Substitutions in an antibody Fv against a PknH-like domain

The target is the PknH-like extracellular domain-containing protein of Mycolicibacterium insubricum.

Target sequence: MAALLPSAAEAADVAHTGPLGAPRTYTTLPAAVAGPSSPACTTTLMVGGGYGNKQTDVRGEAMAEGIGDTPSTVDVAVVRFDDRAGAQTFLDSVTASWAECSGKMITFAGDTVNWVAGPPKMTYGVHTVTRAKEGGQGFGCARAISVHANLVVDVISCNSDRTIVGRRSAQLVSFVLNRI

Starting Fv, numbered sequentially along each chain: VH: QVQLQQSDAELVKPGASVKISCKASGYTFIFDFIHWVKQKPEQGLEWIGYIEPLREIIKYNEKFKGKATLTADKSSSTAYMQLNSLTSEDSAVYFCKMKLPSYWGQGTTLTVSS VL: DIVMTQSQKFMSTSLGNRVSVTCKASQNVGNYFAWFQQKPGQSPKTLIYSASTRNSGVPDRFTGSGSGTDFTLTINNVQSEDLAEYFCQQYYSIPYTFGGGTKLEIK

Folding the sequences together gives this model.
Amino acid sequence: MAALLPSAAEAADVAHTGPLGAPRTYTTLPAAVAGPSSPACTTTLMVGGGYGNKQTDVRGEAMAEGIGDTPSTVDVAVVRFDDRAGAQTFLDSVTASWAECSGKMITFAGDTVNWVAGPPKMTYGVHTVTRAKEGGQGFGCARAISVHANLVVDVISCNSDRTIVGRRSAQLVSFVLNRI
Amino acid sequence: QVQLQQSDAELVKPGASVKISCKASGYTFIFDFIHWVKQKPEQGLEWIGYIEPLREIIKYNEKFKGKATLTADKSSSTAYMQLNSLTSEDSAVYFCKMKLPSYWGQGTTLTVSS
Amino acid sequence: DIVMTQSQKFMSTSLGNRVSVTCKASQNVGNYFAWFQQKPGQSPKTLIYSASTRNSGVPDRFTGSGSGTDFTLTINNVQSEDLAEYFCQQYYSIPYTFGGGTKLEIK
């Protein structure tokens, strides 16, 4: 599974970023962020959102551009389930959650800075959702997910130009899928 | 309103360590880069490093590698900077900051004196 | 390291005047450039980022101009609350570096 993850150079080439720093790898899904105003919106926030306890293995990596003090970031994970049905159930649940979150303001109790969720869509044949930071000067992130057999490919990318993040995330998913 | 609240001023002896905290209120900061900056009155401002808490992406100014260690607690929206092997050259005001949106902590004065 | 130079360490002016604070980078930083204001006893505040974009809540009498290596902060119609030190910063590449500062006095 780790061999499916792009190198920094491969990710930069595929996603059309500047040079990326060395990946920070992980084998445990990041803890989901708790407390958004609509629980459905948790699945727009990060890799690791919407998983239960049915995954059997995780290989992931996070990378950031070397340019800028709010650099572009890329998070790529491959998650194994016992079978295709488990992986597909996860995908169906997450995409339904994205549809419920669509167009909503994503708020946290006590916060004065919010996110706005976009509609779920297919980007180059990959399920994607974008969120934009309120007052973030165009900053946004996109999560992209696909299933192949019992594997889930789960990507999020962020950039100061939210119009490119959906394409970036989808292209990284496709890269990983082509290696399976 | 977003506010970055830093821990209180510290007076410490040479050779000790200190851990400065930076707690966000009015904002869940784990999605952002948290930067640390040193200010000495006659020497200006120096960037120490950043941490992105969600993915634990960390970068340091080479000058501060080994001196500073950046960590974060996602559940409490608190970033930390530990400074080791303190000398009088470490006496300064230390700020945390974030860029999007742009906020600075109030600063933490560190005094290293025998 | 990219050296940021503010050649004017001190400036003095009168209310209502126009002043310009300059900053030069030792190499091209594009628009990865910011201006900060620090009032006595306070933490810095971001005035300008991306060389020319005012941060939220910054009066329009503050303007940033320039790109690449030569940058200017212009304060039109100087007010008494503009008594501060002004710092430039590049954030193109690590380590991010600051200018030495320019102290503005208001007579």
């Amino acid at each position: 599974m780790a061999a499916l993850l792009p190198s920094a150079a491969e990710a930069a080439d595929v996603a059309h970023t500047g040079p990326l720093g060395a990946p920070r790898t992980y084998t445990t899904l990041p803890a989901a962020v708790a407390g958004p105003s609509s629980p459905a919106c948790t699945t727009t926030l990060m890799v690791g959102g919407g998983y239960g306890n049915k995954q059997t293995d995780v290989r992931g990596e996070a990378m950031a551009e070397g340019i800028g003090d709010t650099p572009s970031t890329v998070d790529v994970a491959v998650v194994r389930f016992d079978d295709r049905a488990g992986a597909q159930t996860f995908l169906d649940s997450v995409t339904a959650s994205w549809a419920e979150c669509s167009g909503k303001m994503i708020t946290f109790a006590g916060d004065t800075v919010n996110w706005v969720a976009g509609p779920p869509k297919m980007t180059y044949g990959v399920h994607t959702v974008t969120r934009a930071k309120e007052g973030g000067q165009g900053f946004g992130c996109a999560r992209a997910i696909s299933v192949h057999a019992n594997l889930v490919v789960d990507v999020i990318s962020c950039n100061s130009d939210r119009t490119i993040v959906g394409r970036r995330s989808a292209q990284l998913v496709s890269f990983v899928l082509n290696r399976i | 309103q977003v506010q970055l609240q830093q821990s209180d001023a510290e007076l410490v002896k040479p050779g000790a360590s200190v851990k400065i905290s930076c707690k966000a209120s009015g904002y869940t900061f784990i999605f952002d880069f948290i930067h640390w900056v040193k200010q000495k009155p006659e020497q200006g401002l120096e960037w120490i490093g950043y941490i992105e808490p969600l993915r634990e992406i960390i970068k340091y100014n080479e000058k501060f590698k080994g001196k500073a260690t950046l960590t974060a607690d996602k559940s409490s929206s608190t970033a930390y900077m530990q400074l080791n092997s303190l000398t009088s050259e470490d006496s300064a005001v230390y700020f945390c900051k974030m860029k999007l949106p742009s906020y600075w902590g109030q600063g933490t004065t560190l005094t290293v004196s025998s | 390291d990219i050296v940021m130079t503010q050649s004017q360490k001190f400036m003095s002016t009168s209310l209502g005047n126009r002043v310009s604070v300059t900053c030069k980078a030792s190499q091209n930083v594009g628009n990865y450039f910011a201006w900060f204001q620090q009032k006595p006893g306070q933490s810095p505040k971001t005035l300008i980022y991306s060389a020319s974009t005012r941060n939220s809540g910054v009066p329009d009498r503050f303007t940033g101009s320039g790109s690449g290596t030569d940058f200017t902060l212009t304060i039109n119609n100087v007010q008494s609350e503009d008594l501060a030190e002004y710092f430039c910063q590049q954030y193109y590449s690590i380590p991010y570096t600051f200018g030495g500062g320019t102290k503005l006095e208001i007579k």

All structures and binding effects here are model predictions, and experiments might show something different.

1. Problem: Heavy Thr28 hydrogen-bonds to target Asp111, heavy Arg55 touches target Ala62, Thr73 and Asp75, and light Tyr96 meets target Gly68 and Asp69. What follows from heavy Thr28→Asn, heavy Arg55→Lys and light Tyr96→Arg? Solution: Predicted affinity falls. Light Arg96 gains a salt bridge to target Asp69, but heavy Asn28 loses a side-chain hydrogen bond and heavy Lys55 lacks arginine's packing. The losses may outweigh the gain.

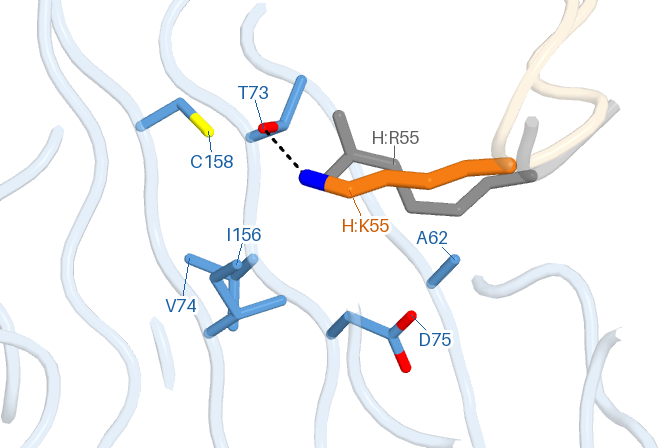
Heavy Arg55→Lys, old side chain gray and new orange, with target Ala62, Thr73 and Asp75 in blue. Here and below, any dashes link polar atoms that lie close in one sampled model; a bond that most other predictions lack is treated as absent in the text.

2. Problem: Heavy Ile30 touches target Val33, heavy Leu100 meets target Lys133 and Phe139, and light Tyr96 meets target Gly68 and Asp69. How do heavy Ile30→Glu, heavy Leu100→Gly and light Tyr96→Asn fare? Solution: Predicted binding is greatly reduced. The Fv cannot be placed reliably, so contacts offer no explanation.

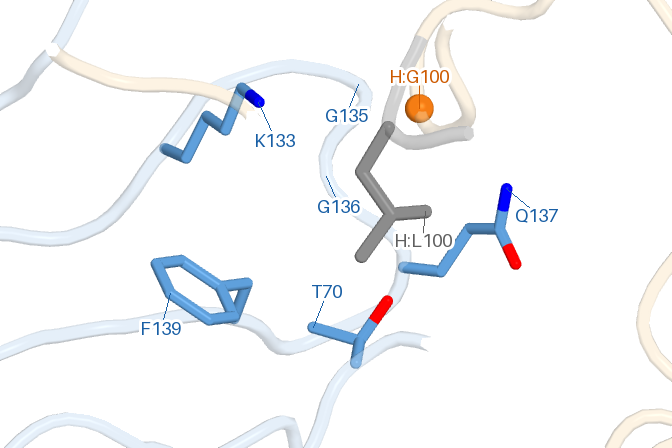
Heavy Leu100→Gly near target Lys133, Gly135 and Phe139.

3. Problem: Heavy Leu100 rests against target Phe139, and its backbone hydrogen-bonds to target Lys133. What does heavy Leu100→Gly do alone? Solution: It is predicted to be damaging. The backbone bond survives, so the likely cost is lost packing, both here and between heavy Pro101 and target Val113.

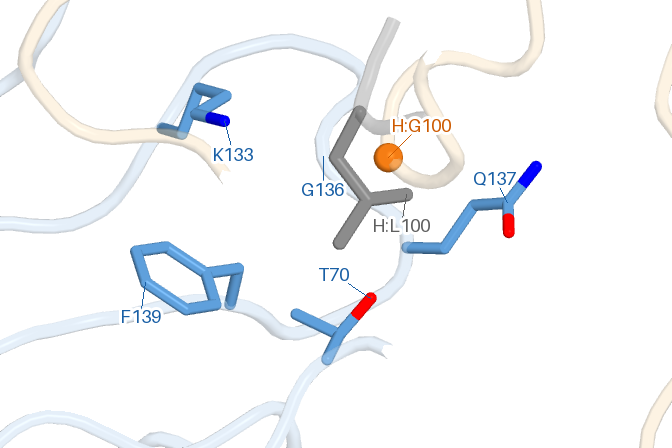
Heavy Leu100→Gly beside target Thr70, Lys133 and Phe139.

4. Problem: Heavy Ile57 touches target Ala62 and Ala64, heavy Leu100 meets target Lys133 and Phe139, and light Tyr91 meets target Gly68 and Asp69. What about heavy Ile57→Leu, heavy Leu100→Gly and light Tyr91→Phe? Solution: The variant is superior by the score, and all three carry forward. Heavy Leu57 lies against target Ala62 and Met63, light Phe91 adds packing on target Gly68, and heavy Gly100 makes little contact. Since glycine alone is unfavorable, its companions probably compensate.

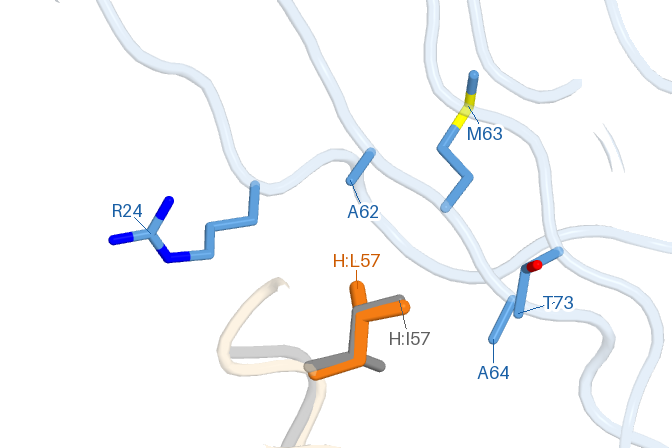
Heavy Ile57→Leu with target Ala62, Met63 and Ala64.

5. Problem: Light Phe91 sits against target Gly68 and Asp69. Does restoring the hydroxyl with light Phe91→Tyr matter? Solution: Predicted affinity falls sharply. Tyrosine keeps the backbone hydrogen bond to target Gly68 but stops packing against it. The hydroxyl may fit poorly by this loop, which suggests that phenylalanine contributes to the gain in step 4.

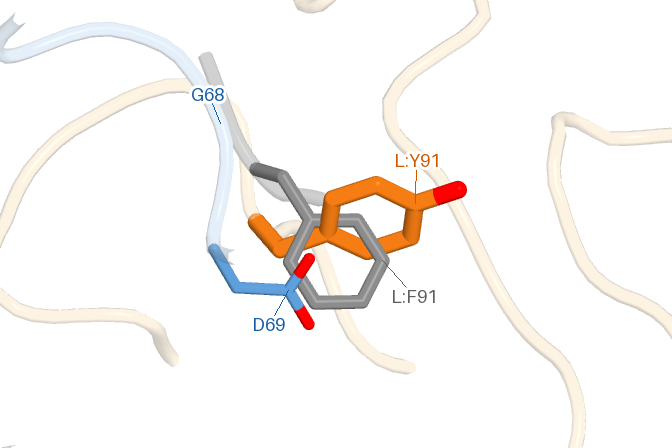
Light Phe91→Tyr beside target Gly68 and Asp69.

6. Problem: Heavy Leu57 contacts target Ala62 and Met63. What does heavy Leu57→Gln do? Solution: The result is far inferior by the score to the best design so far. No dependable binding arrangement emerges, though a polar amide plausibly suits this patch less than leucine does.

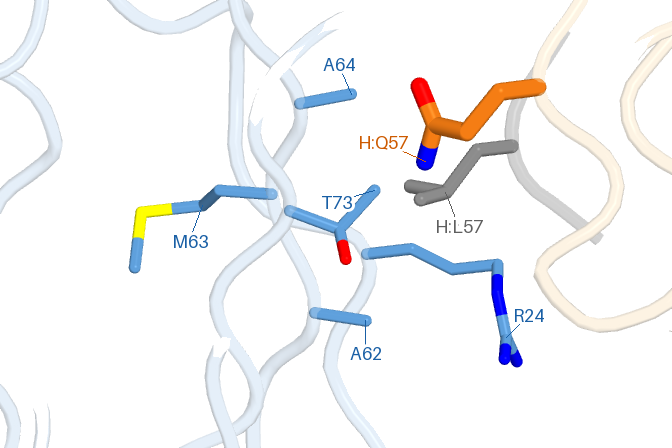
Heavy Leu57→Gln near target Ala62, Met63 and Ala64.

7. Problem: Heavy Lys99, in CDR-H3, leans on target Asp69. What happens with heavy Lys99→Ser? Solution: Predicted binding is improved, and serine is kept. It still touches target Asp69 and hydrogen-bonds to target Thr70, while heavy His35 and Tyr50 gain hydrogen bonds to the same loop. A smaller polar side chain may let that loop settle closer.

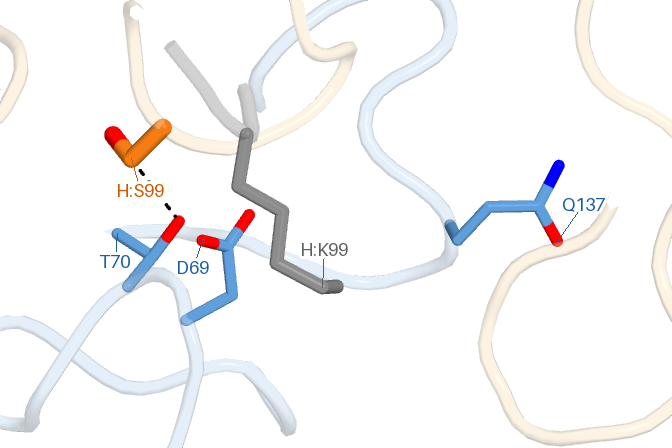
Heavy Lys99→Ser with target Asp69, Thr70 and Gln137.

8. Problem: Heavy Arg55 now forms a salt bridge with target Asp75 and contacts target Arg24, Tyr26, Pro30 and Ala62. How does heavy Arg55→Gly fare? Solution: It is predicted to be highly damaging. Only the backbone hydrogen bond to target Arg24 remains, so lost charge pairing and packing are the likely cause.

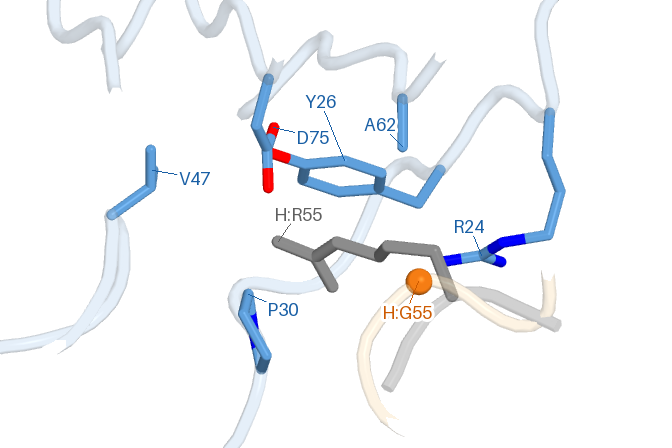
Heavy Arg55→Gly among target Arg24, Tyr26, Ala62 and Asp75.

9. Problem: Heavy Phe31, in CDR-H1, nestles against target Leu45, Phe108 and Trp115. What comes of heavy Phe31→Asp? Solution: Predicted affinity rises, and this becomes the best design so far. Aspartate forms a salt bridge with target Arg131 and touches target Trp115, Phe139, Cys141 and Cys158, while heavy Ile30 picks up target Phe108 and Trp115. The binder loop seems to gain a charge pair while still covering the aromatic surface.

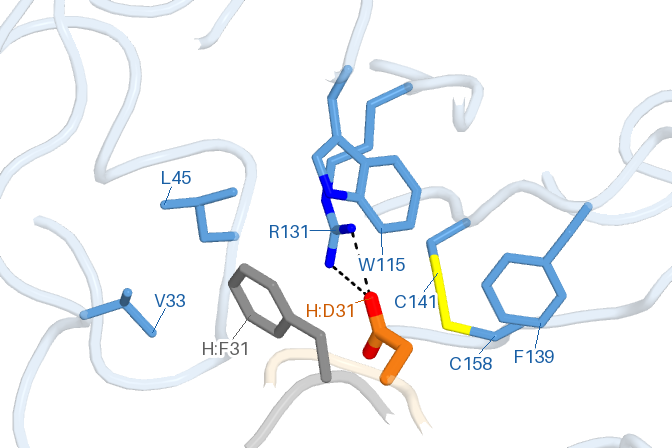
Heavy Phe31→Asp among target Leu45, Trp115, Arg131 and Phe139.

10. Problem: Light Tyr49, in the framework, packs against and hydrogen-bonds to target Gln137. What is the effect of light Tyr49→Gln? Solution: Predicted binding is essentially unchanged, and tyrosine stays. Glutamine only grazes target Asp69 and Gln137, suggesting that the original contact adds little.

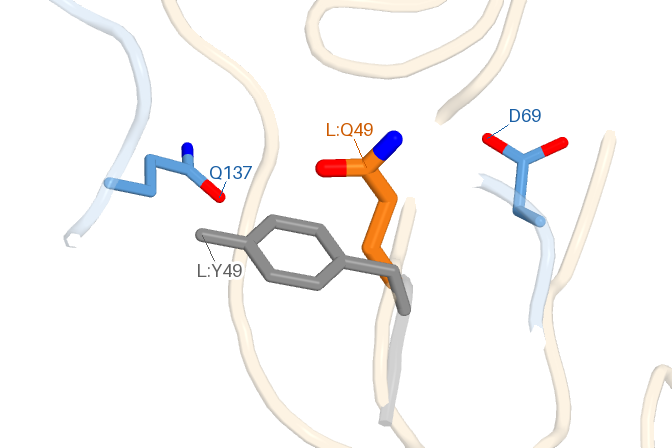
Light Tyr49→Gln near target Asp69 and Gln137.

11. Problem: Heavy Leu54 touches target Met46, heavy Leu57 covers target Ala62 through Ala64 and Thr73, and light Tyr32 meets target Ile67 and Gly68. What about heavy Leu54→Ile, heavy Leu57→His and light Tyr32→His? Solution: Predicted affinity falls steeply. Heavy Ile54 scarcely reaches target Met46, heavy His57 loses target Thr73, and light His32 loses target Gly68. Thinner packing at any of these sites could be responsible.

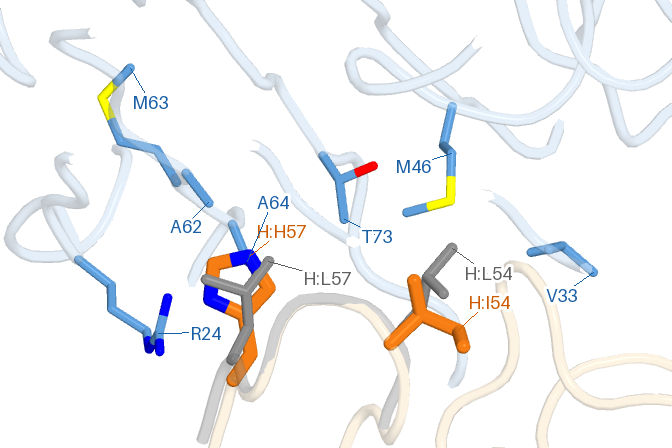
Heavy Leu57→His and Leu54→Ile with target Met46, Ala62 and Thr73.

12. Problem: Heavy Tyr27 hydrogen-bonds to target Lys133, heavy Phe33 spans target Ala64, Thr70, Pro71 and Thr73, and light Tyr92 touches target Ile67. What do heavy Tyr27→Trp, heavy Phe33→Leu and light Tyr92→Ser do? Solution: Together they are far inferior by the score. Heavy Trp27 keeps its packing without that hydrogen bond, heavy Leu33 retains only target Pro71, and light Ser92 makes scant contact. Lost aromatic coverage may matter, though no substitution is isolated.

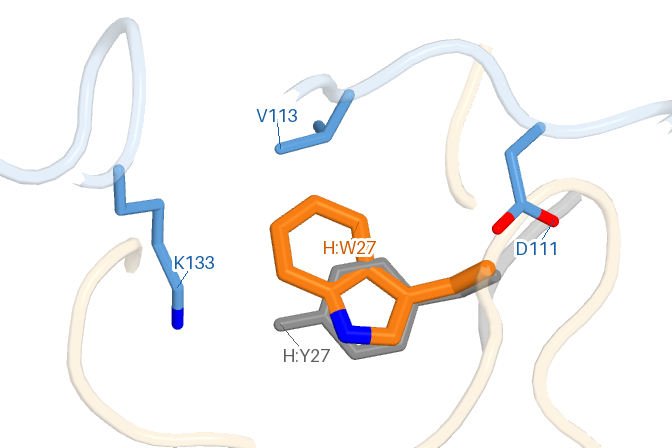
Heavy Tyr27→Trp beside target Asp111, Val113 and Lys133.

13. Problem: Heavy Leu57 lies across target Ala62, Met63, Ala64 and Thr73. How does heavy Leu57→Thr compare? Solution: Predicted binding is much reduced, and the modelled complex is too uncertain to interpret. Taken with glutamine and histidine, this suggests a preference for a sizeable nonpolar side chain.

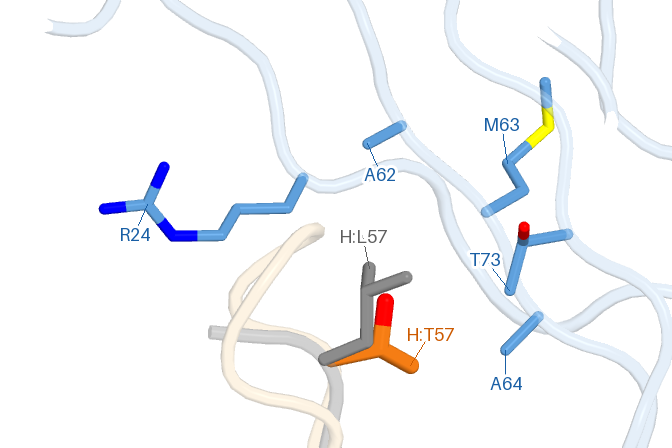
Heavy Leu57→Thr, overlaid on the earlier design's pose, near target Ala62, Met63, Ala64 and Thr73.

14. Problem: Heavy Lys59 contacts target Ala64 through Gly66, light Tyr32 meets target Ile67 and Gly68, and light Phe91 meets target Gly68 and Asp69. What follows from heavy Lys59→Glu, light Tyr32→Ser and light Phe91→Trp? Solution: The combination is predicted to be severely damaging. Light Trp91 preserves its contacts, but light Ser32 only brushes target Ile67 and heavy Glu59 leaves its partners, perhaps repelled by target Glu65. Their separate effects are unknown.

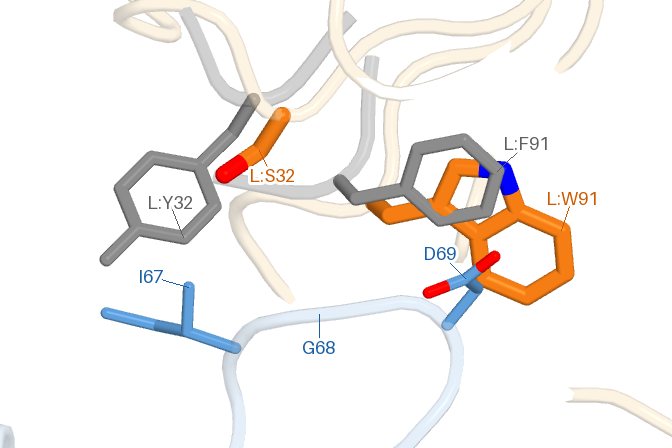
Light Phe91→Trp and Tyr32→Ser with target Ile67, Gly68 and Asp69.

15. Problem: Heavy Asp31 pairs with target Arg131 beside target Trp115 and Phe139. What does heavy Asp31→Glu change? Solution: It is predicted to be tolerated, without clear gain, so aspartate stays. Glutamate keeps the salt bridge and packing and adds a backbone hydrogen bond to target Lys133. Charge appears to matter more than length.

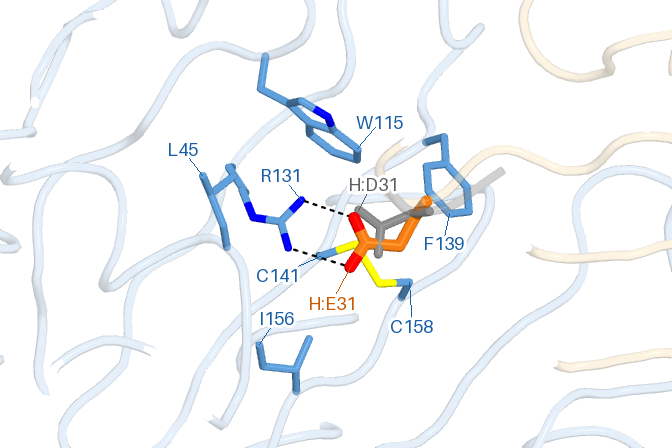
Heavy Asp31→Glu among target Trp115, Arg131 and Phe139.

16. Problem: Heavy Ser99 and Gly100 contact target Asp69 and Thr70, while light Tyr96 lines target Gly66 through Gly68. How do heavy Ser99→Asp, heavy Gly100→Leu and light Tyr96→Lys fare? Solution: Predicted affinity falls a long way. Heavy Leu100 finds new packing, but heavy Asp99 puts negative charge beside target Asp69, and light Lys96 hardly reaches the loop. Repulsion and lost tyrosine contacts may both contribute.

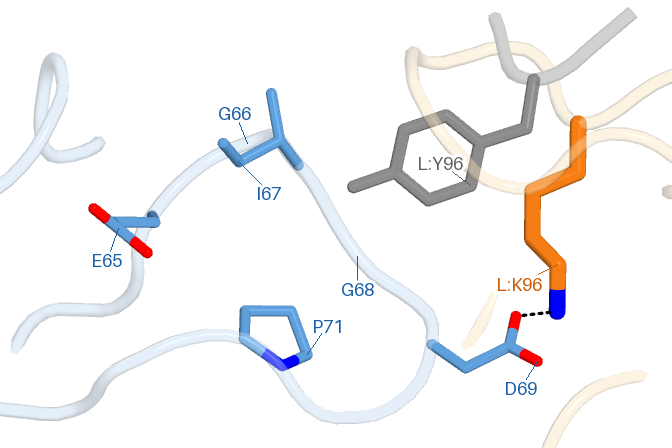
Light Tyr96→Lys beside target Gly66, Ile67, Gly68 and Asp69.

The overall best design comes from step 9 and carries heavy Phe31→Asp, Ile57→Leu, Lys99→Ser and Leu100→Gly, plus light Tyr91→Phe. It is far superior to the start by the score, with a confidently predicted interface.

Final sequence: VH: QVQLQQSDAELVKPGASVKISCKASGYTFIDDFIHWVKQKPEQGLEWIGYIEPLRELIKYNEKFKGKATLTADKSSSTAYMQLNSLTSEDSAVYFCKMSGPSYWGQGTTLTVSS VL: DIVMTQSQKFMSTSLGNRVSVTCKASQNVGNYFAWFQQKPGQSPKTLIYSASTRNSGVPDRFTGSGSGTDFTLTINNVQSEDLAEYFCQQFYSIPYTFGGGTKLEIK

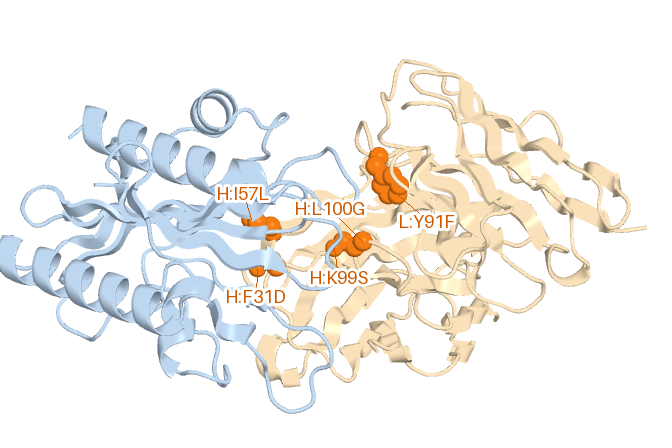
The final complex, with target pale blue, binder pale orange and side chains that differ from the start as orange spheres.

The predictions favor a close fit around the target loop from Glu65 to Pro71, with phenylalanine at light 91 and a small polar serine at heavy 99. Aromatic rings at heavy 33 and light 32, 92 and 96 also seem useful, though that evidence comes from combined substitutions. Elsewhere the predictions favor an acid at heavy 31 facing target Arg131, arginine at heavy 55 facing target Asp75, and nonpolar leucine at heavy 57. Light 49 appears more permissive, and glycine at heavy 100 has no demonstrated benefit of its own.

They disfavor polar side chains at heavy 57, glycine at heavy 55 and tyrosine at light 91. Less certainly, they also argue against acids at heavy 59 and 99, near target Glu65 and Asp69.